# Reviewing a minibinder against a CBS domain-containing protein

An exposed tryptophan on a loop is the most distinctive feature of this site: a broad, flat, mostly greasy side chain, with a second tryptophan waiting on a nearby helix. The target is the CBS domain-containing protein from Methanobacterium, and the sequence shown may be one domain of it. CBS domains are best known as regulatory modules, many of which bind adenine nucleotides. The binder is a 64-residue minibinder that lays two helices across the site.

Target sequence: MDVKEIMIEGVETIDEDENLEIALKKSTEEGEGGSLIVEHDGEVVGIITTWDVLEEIGNDRNLKDIKVQDAMETHLVTIHTDDTIEHAAKEMVDHGIWRLPVEEAGQIVGIVSATDILVNRIRKIM

Starting binder sequence: LREFLLNLRAEIRIGMPMLREYVEELAEGMSEGEAKELKAALERMDRDNSGKIERALAAVDAHN

The predicted pose of the binder on its target:
């Protein structure tokens, strides 16, 4: 089964100049510690997750004082639409992440999560 | 915020055992060395996620 069969199409974005309070609000609307693609002038420059925001909370930082660009990941770990869900799960575990941006033809086209893979596995067993 | 952190902790506590079972399935198709590395990575993921959540909860509780 390929990633494109279970991925959520489309991505949520945030500008690198926004603060982490806004990032937290947007990411929690996605559930399970969602991921936001970070943009500058419409160009992808990074990714930020609820987990990145939690790190700052655990360091007792004021989220309004931190820009997305200062907390984001600039090296995106991605997976291809034609990759298997088994490979995606392995990549998630290897990198310690619950969600992967999905790319096709050099563009981010969606998001696949560990929960989506695990739910799909359970449905196939039943 | 605190409610969100508690909900996230609950989601991870449910999701991690399911992911562990899936990793055991994937490991059956791997060499023993690859399987051992994947299982170790899973346990690091579990510790790291739990640590982040607990530190965030502690910070929130210290100010409330």
């Amino acid at each position: 089964m390929d990633v494109k069969e279970i991925m959520i199409e489309g991505v949520e974005t945030i500008d690198e100049d926004e603060n982490l309070e806004i990032a937290l609000k947007k990411s929690t609307e996605e559930g399970e510690g969602g991921s936001l693609i970070v943009e500058h002038d419409g160009e992808v420059v990074g990714i930020i997750t609820t987990w990145d925001v939690l790190e700052e909370i655990g360091n007792d930082r004021n989220l309004k004082d931190i820009k997305v660009q200062d907390a984001m990941e600039t090296h995106l770990v991605t997976i291809h639409t034609d990759d298997t869900i088994e490979h995606a799960a392995k990549e998630m575990v290897d990198h310690g992440i619950w969600r992967l941006p999905v790319e096709e033809a050099g563009q981010i086209v969606g998001i696949v999560s560990a929960t989506d893979i695990l739910v799909n596995r359970i449905r196939k067993i039943m | 915020l605190r409610e969100f952190l508690l909900n996230l902790r609950a989601e991870i506590r449910i999701g991690m055992p399911m992911l562990r079972e899936y990793v055991e399935e994937l490991a059956e198709g791997m060499s023993e060395g690859e399987a051992k590395e994947l299982k170790a990575a899973l346990e690091r993921m579990d510790r790291d996620n739990s640590g982040k959540i607990e530190r965030a909860l502690a910070a929130v509780d210290a100010h409330n």

The loop tryptophan is target W98, and its helical partner is target W51. In the starting model, binder residues I12, M16, L19 and M45 pack against W98, while L8, I12, N49, K52 and I53 reach W51. Around this center lie greasy target residues such as V93, L118 and I57, and a charged rim that includes E55, E86 and R121. Binder R55 pairs with target E55, and binder E25 with target R121.

Every structure and every effect on binding described here is computed by a structure prediction model; none is measured. Each design is compared with the reference, the best one so far, which at first is the starting binder.

## 1. L26H

The first design carries the mutation L26H, and it is a far poorer predicted binder than the reference, which stays as it is. Position 26 is on the binder's first helix, where leucine lies against target E86. The model finds no placement for H26 that it trusts. A likely reason is polarity: histidine gives up the greasy surface that leucine offers here.

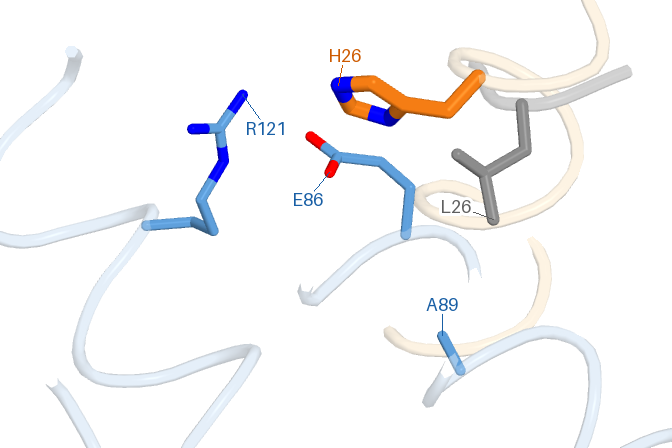
L26H on the binder, with the old side chain in gray, the new one in orange and target residues E86, A89 and R121 in blue. Each close-up shows one of several predicted models, with close polar atoms joined by dashes; only those that persist from model to model count as bonds in the text.

## 2. V23F

With V23F, the design is much less likely to bind, by the model, and the reference is kept. V23 is also on the first helix, but it only grazes target V93. Phenylalanine is far larger, and its position in the model is uncertain. The added bulk may be more than this spot can take.

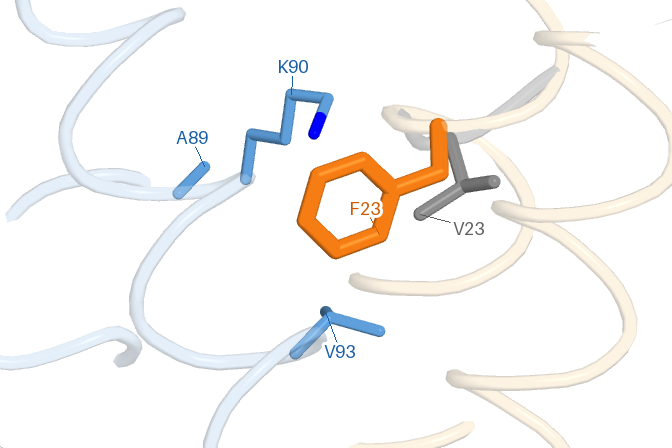
V23F on the binder, near target residues A89, K90 and V93.

## 3. S50A

S50A makes a better predicted binder, so this design becomes the reference. Residue 50 is on the second helix and has no lasting contact with the target, either as serine or as alanine. The one recorded gain is elsewhere, where binder H63, already hydrogen-bonded to target D60, now also packs against it. The contacts at position 50 do not explain the improvement.

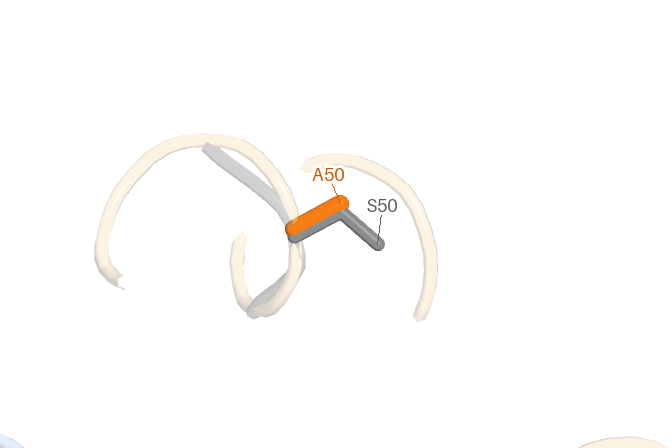
S50A on the binder, where no target residue is close enough to be drawn.

## 4. F4M

The next mutation is F4M, near the start of the first helix. This design is more likely to bind, by the model, and it replaces the reference. F4 packs on target T28 and T50; M4 keeps T28 but exchanges T50 for L24. Methionine is slimmer than phenylalanine and still greasy, which may suit the contact with leucine.

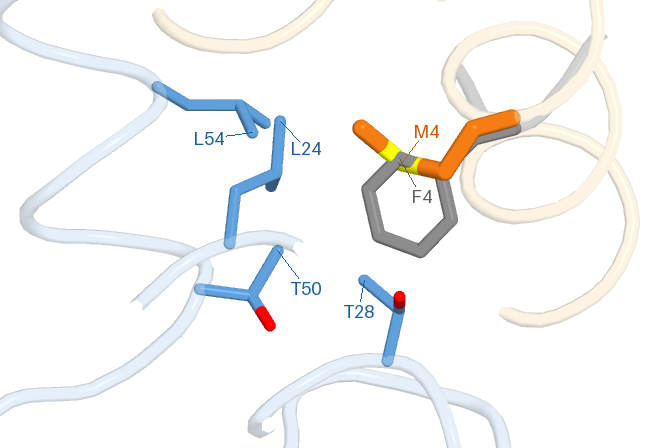
F4M on the binder, with target residues L24, T28, T50 and L54.

## 5. N49A

N49A gives a poorer predicted binder, and the reference does not change. In the reference, N49 sits on the second helix, packing on target W51 and hydrogen-bonding to target W98. A49 touches both tryptophans but cannot make a side-chain hydrogen bond, and that loss is a plausible cause. Other contacts shift as well: binder M4 leaves L24, L19 leaves W98, and M45 trades I97 for V93, while E11 gains a hydrogen bond to T115.

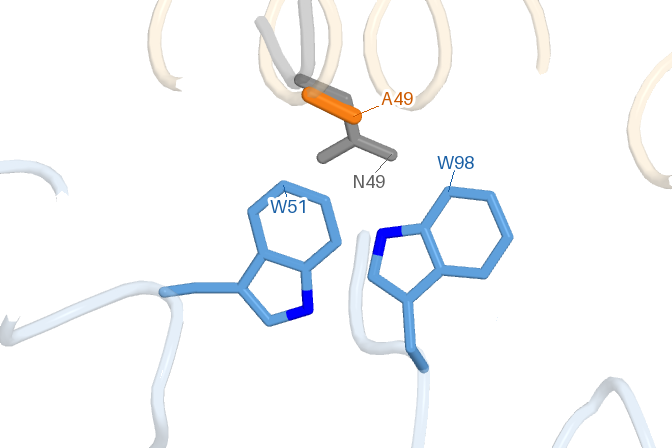
N49A on the binder, facing target residues W51 and W98.

## 6. A59V

Here the mutation is A59V, and predicted binding is about level with the reference, which is retained. A59 lies toward the end of the second helix, brushing target I57, G58 and D60. The larger valine packs more firmly on G58 and D60. That extra contact appears to be worth little, perhaps because neither partner offers much greasy surface.

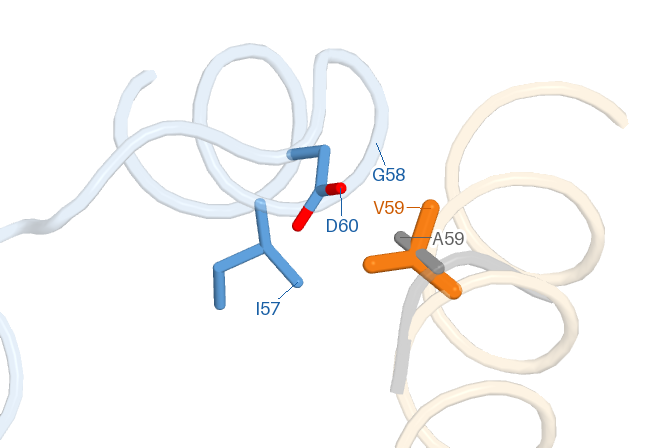
A59V on the binder, beside target residues I57, G58 and D60.

## 7. M45L

M45L turns the design into a far poorer predicted binder, so the reference stays. M45, on the second helix, packs on target G96, I97 and W98, right at the loop tryptophan. The model has no confident position for L45. Both side chains are greasy, so polarity cannot be the issue; leucine's shorter, branched shape may fit less well, though the contacts do not settle it.

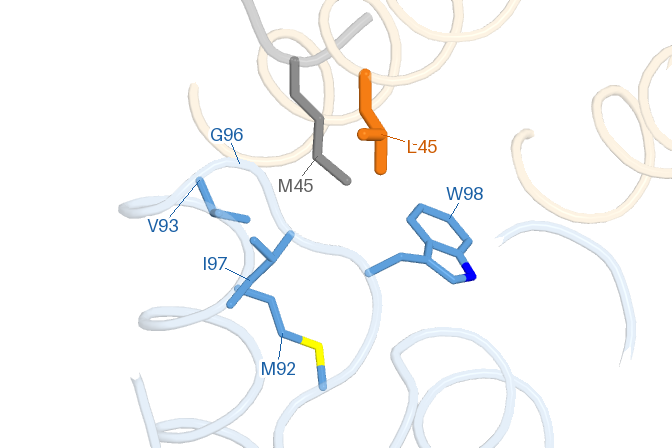
M45L on the binder, with target residues M92, V93, G96, I97 and W98.

## 8. Y22F and A59V

This design combines Y22F with A59V. The model sees no real difference in binding, and the reference is kept. Y22, on the first helix, packs on target A89, I117, L118 and R121. F22 holds all four and adds E86, while V59 again packs on G58 and D60. Since A59V alone is also neutral, Y22F seems to change little in this pairing. The aromatic ring, which both residues share, may matter more here than tyrosine's hydroxyl.

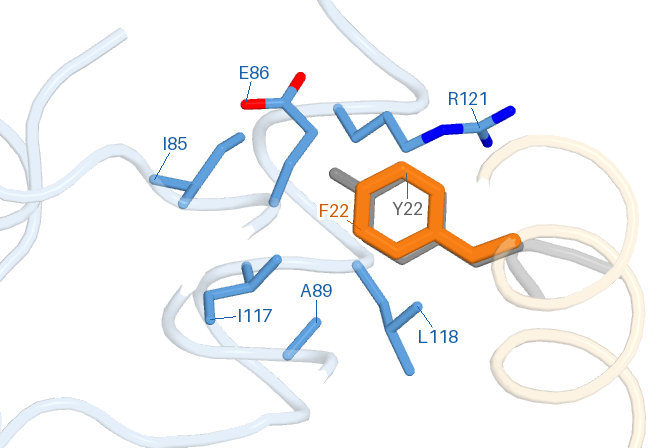
Y22F on the binder, among target residues I85, E86, A89, I117, L118 and R121.

## 9. I12L and Y22F

I12L and Y22F come together in this design, which is less likely to bind than the reference, by the model, and is set aside. I12 sits on the first helix and packs on both target tryptophans; L12 keeps W98 but loses W51. F22 retains tyrosine's contacts and again adds E86. The lost tryptophan contact is a reasonable suspect, but this pair alone cannot assign the blame.

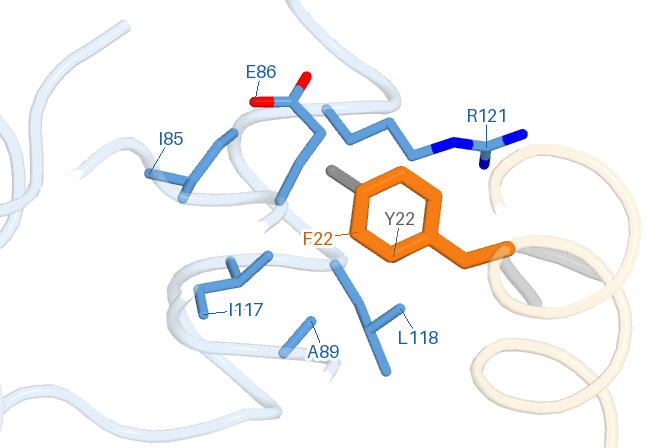
Y22F on the binder, shown with target residues I85, E86, A89, I117, L118 and R121.

## 10. A56K

A56K yields a much poorer predicted binder, and the reference carries on unchanged. A56 is a small residue on the second helix, packed on target I57. The model cannot settle on a position for K56. Lysine is long and charged, a doubtful replacement for a small, nonpolar residue against isoleucine.

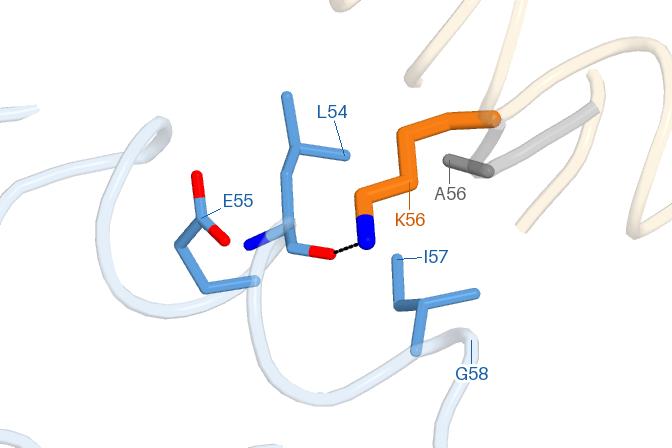
A56K on the binder, next to target residues L54, E55, I57 and G58.

## 11. L5Q and L19Y

Two first-helix mutations, L5Q and L19Y, are made at once, and the design is far less likely to bind, by the model. The reference remains. L5 packs on target L54, and L19 on V93, W98 and L118; neither replacement is placed with confidence. Glutamine brings polarity to a greasy contact and tyrosine brings bulk, so either could do harm, and their shares cannot be separated.

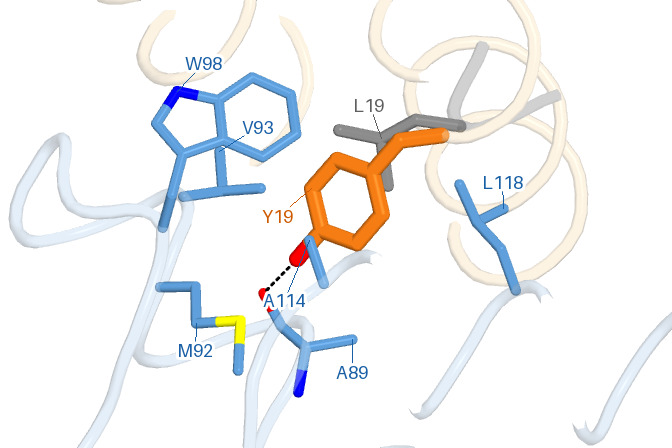
L19Y on the binder, surrounded by target residues A89, M92, V93, W98, A114 and L118.

## 12. M18L

M18L leaves predicted binding about where it was, and the reference is not replaced. On the first helix, M18 packs on target L118 and I122; L18 keeps only L118. Leucine preserves the greasy character, which may be why losing one neighbor costs so little.

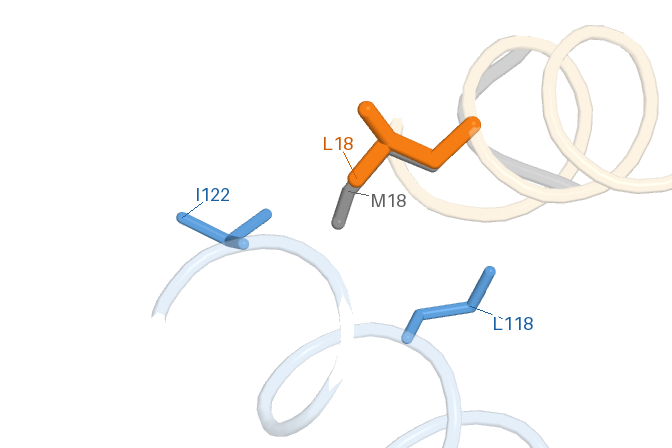
M18L on the binder, with target residues L118 and I122.

## 13. L42Y

The mutation L42Y makes a far poorer predicted binder, and the reference holds. L42, on the second helix, packs on target V93, which Y42 only skims. Binder V23 picks up V93, but L19 loses W98, M45 loses I97, and N49 loses its hydrogen bond to W98. Tyrosine's greater size may disturb the packing around this position.

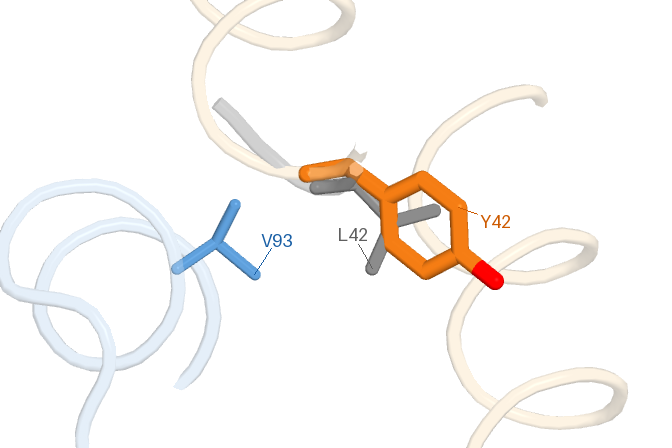
L42Y on the binder, close to target residue V93.

## 14. L1M and Y22W

This design pairs L1M, at the binder's first residue, with Y22W on the first helix. It is a far poorer predicted binder, so the reference is unchanged. M1 keeps target I57 and adds L24 and L63, whereas W22 loses R121. Elsewhere, L19 lets go of L118, and N49 loses its hydrogen bond to W98. Tryptophan's bulk is one possible cause, but L1M is not tested separately.

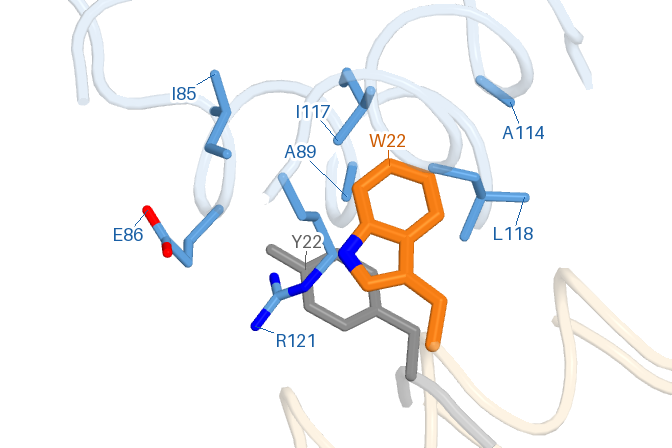
Y22W on the binder, with target residues I85, E86, A89, A114, I117, L118 and R121.

## 15. I12L

I12L now appears by itself, and the design is again less likely to bind than the reference, by the model. It is not carried forward. As in the earlier pair, L12 stays on target W98 and gives up W51. This mutation is therefore enough on its own to weaken predicted binding. Isoleucine and leucine are equally greasy and alike in size, so the difference probably lies in shape.

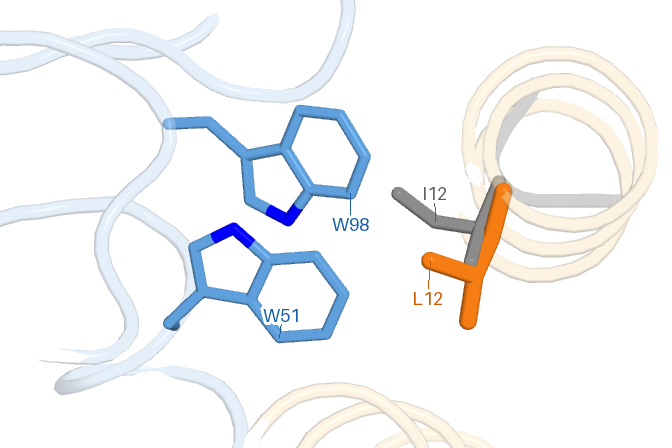
I12L on the binder, between target residues W51 and W98.

## 16. L8R

L8R produces a much poorer predicted binder, and the reference stays in place. L8, on the first helix, packs on target E32 and W51. R8 keeps W51 but comes near target R99, and repulsion between two positive charges is a likely cost. Binder E11 gains a salt bridge with R99 and a hydrogen bond to W98, and L1 gains L24. Against that, M4 loses L24, M16 loses W98 and N49 loses W51.

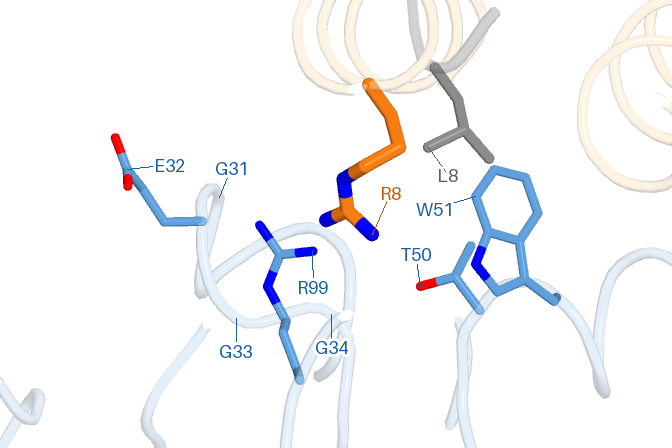
L8R on the binder, with target residues G31, E32, G33, G34, T50, W51 and R99.

## 17. G15L and L26I

G15L and L26I, both on the first helix, are introduced together. The design is a better predicted binder and becomes the new reference. G15 has no side chain to offer and barely meets target W98 and L118; L15 packs on W98 and E32. I26 stays on E86, as leucine did. The new greasy contact with W98 is the more visible change, but neither mutation is tested alone, so the credit remains shared.

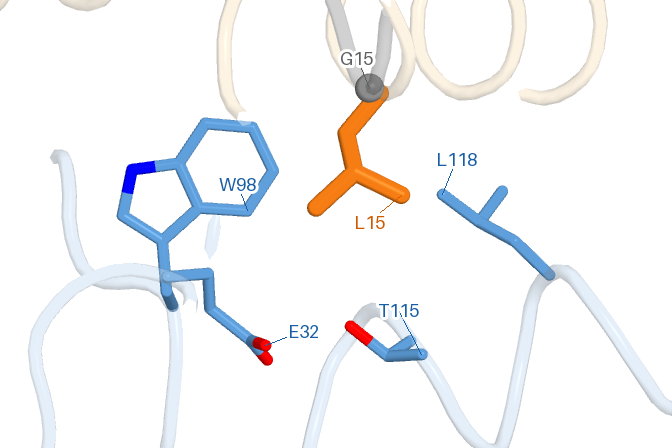
G15L on the binder, with target residues E32, W98, T115 and L118.

## The best design

This last design is the best of the series, and a far better predicted binder than the starting one. It carries F4M, G15L, L26I and S50A.

Final binder sequence: LREMLLNLRAEIRILMPMLREYVEEIAEGMSEGEAKELKAALERMDRDNAGKIERALAAVDAHN

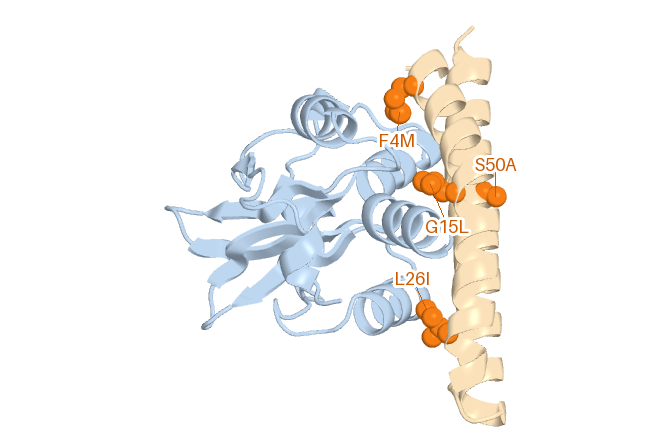
The whole final complex, with the target in pale blue, the binder in pale orange and the side chains that differ from the start as orange spheres.

## What this target wants from a binder

The predictions favor a greasy surface built around target W98 and W51. Binder I12 and M45 carry much of it, and even their close relative leucine is disfavored at both positions. N49 is best left as asparagine, which adds a hydrogen bond to W98. Leucine at position 15 is promising, though it is tested only alongside L26I.

Around that center, side chains should stay nonpolar and suitably sized. Leucine is favored at 8 and 42, methionine over phenylalanine at 4, and a small alanine at 56. Position 18 accepts methionine or leucine, and 59 accepts alanine or valine. At 22, tyrosine serves well and phenylalanine looks tolerable, while tryptophan is suspect but never isolated. L5 and L19 are safest left alone, since their replacements fail only as a pair.

What to avoid is extra positive charge at 8 or 56, histidine at 26, and large aromatic residues at 23 or 42. S50A also helps in the model, for reasons its contacts do not show.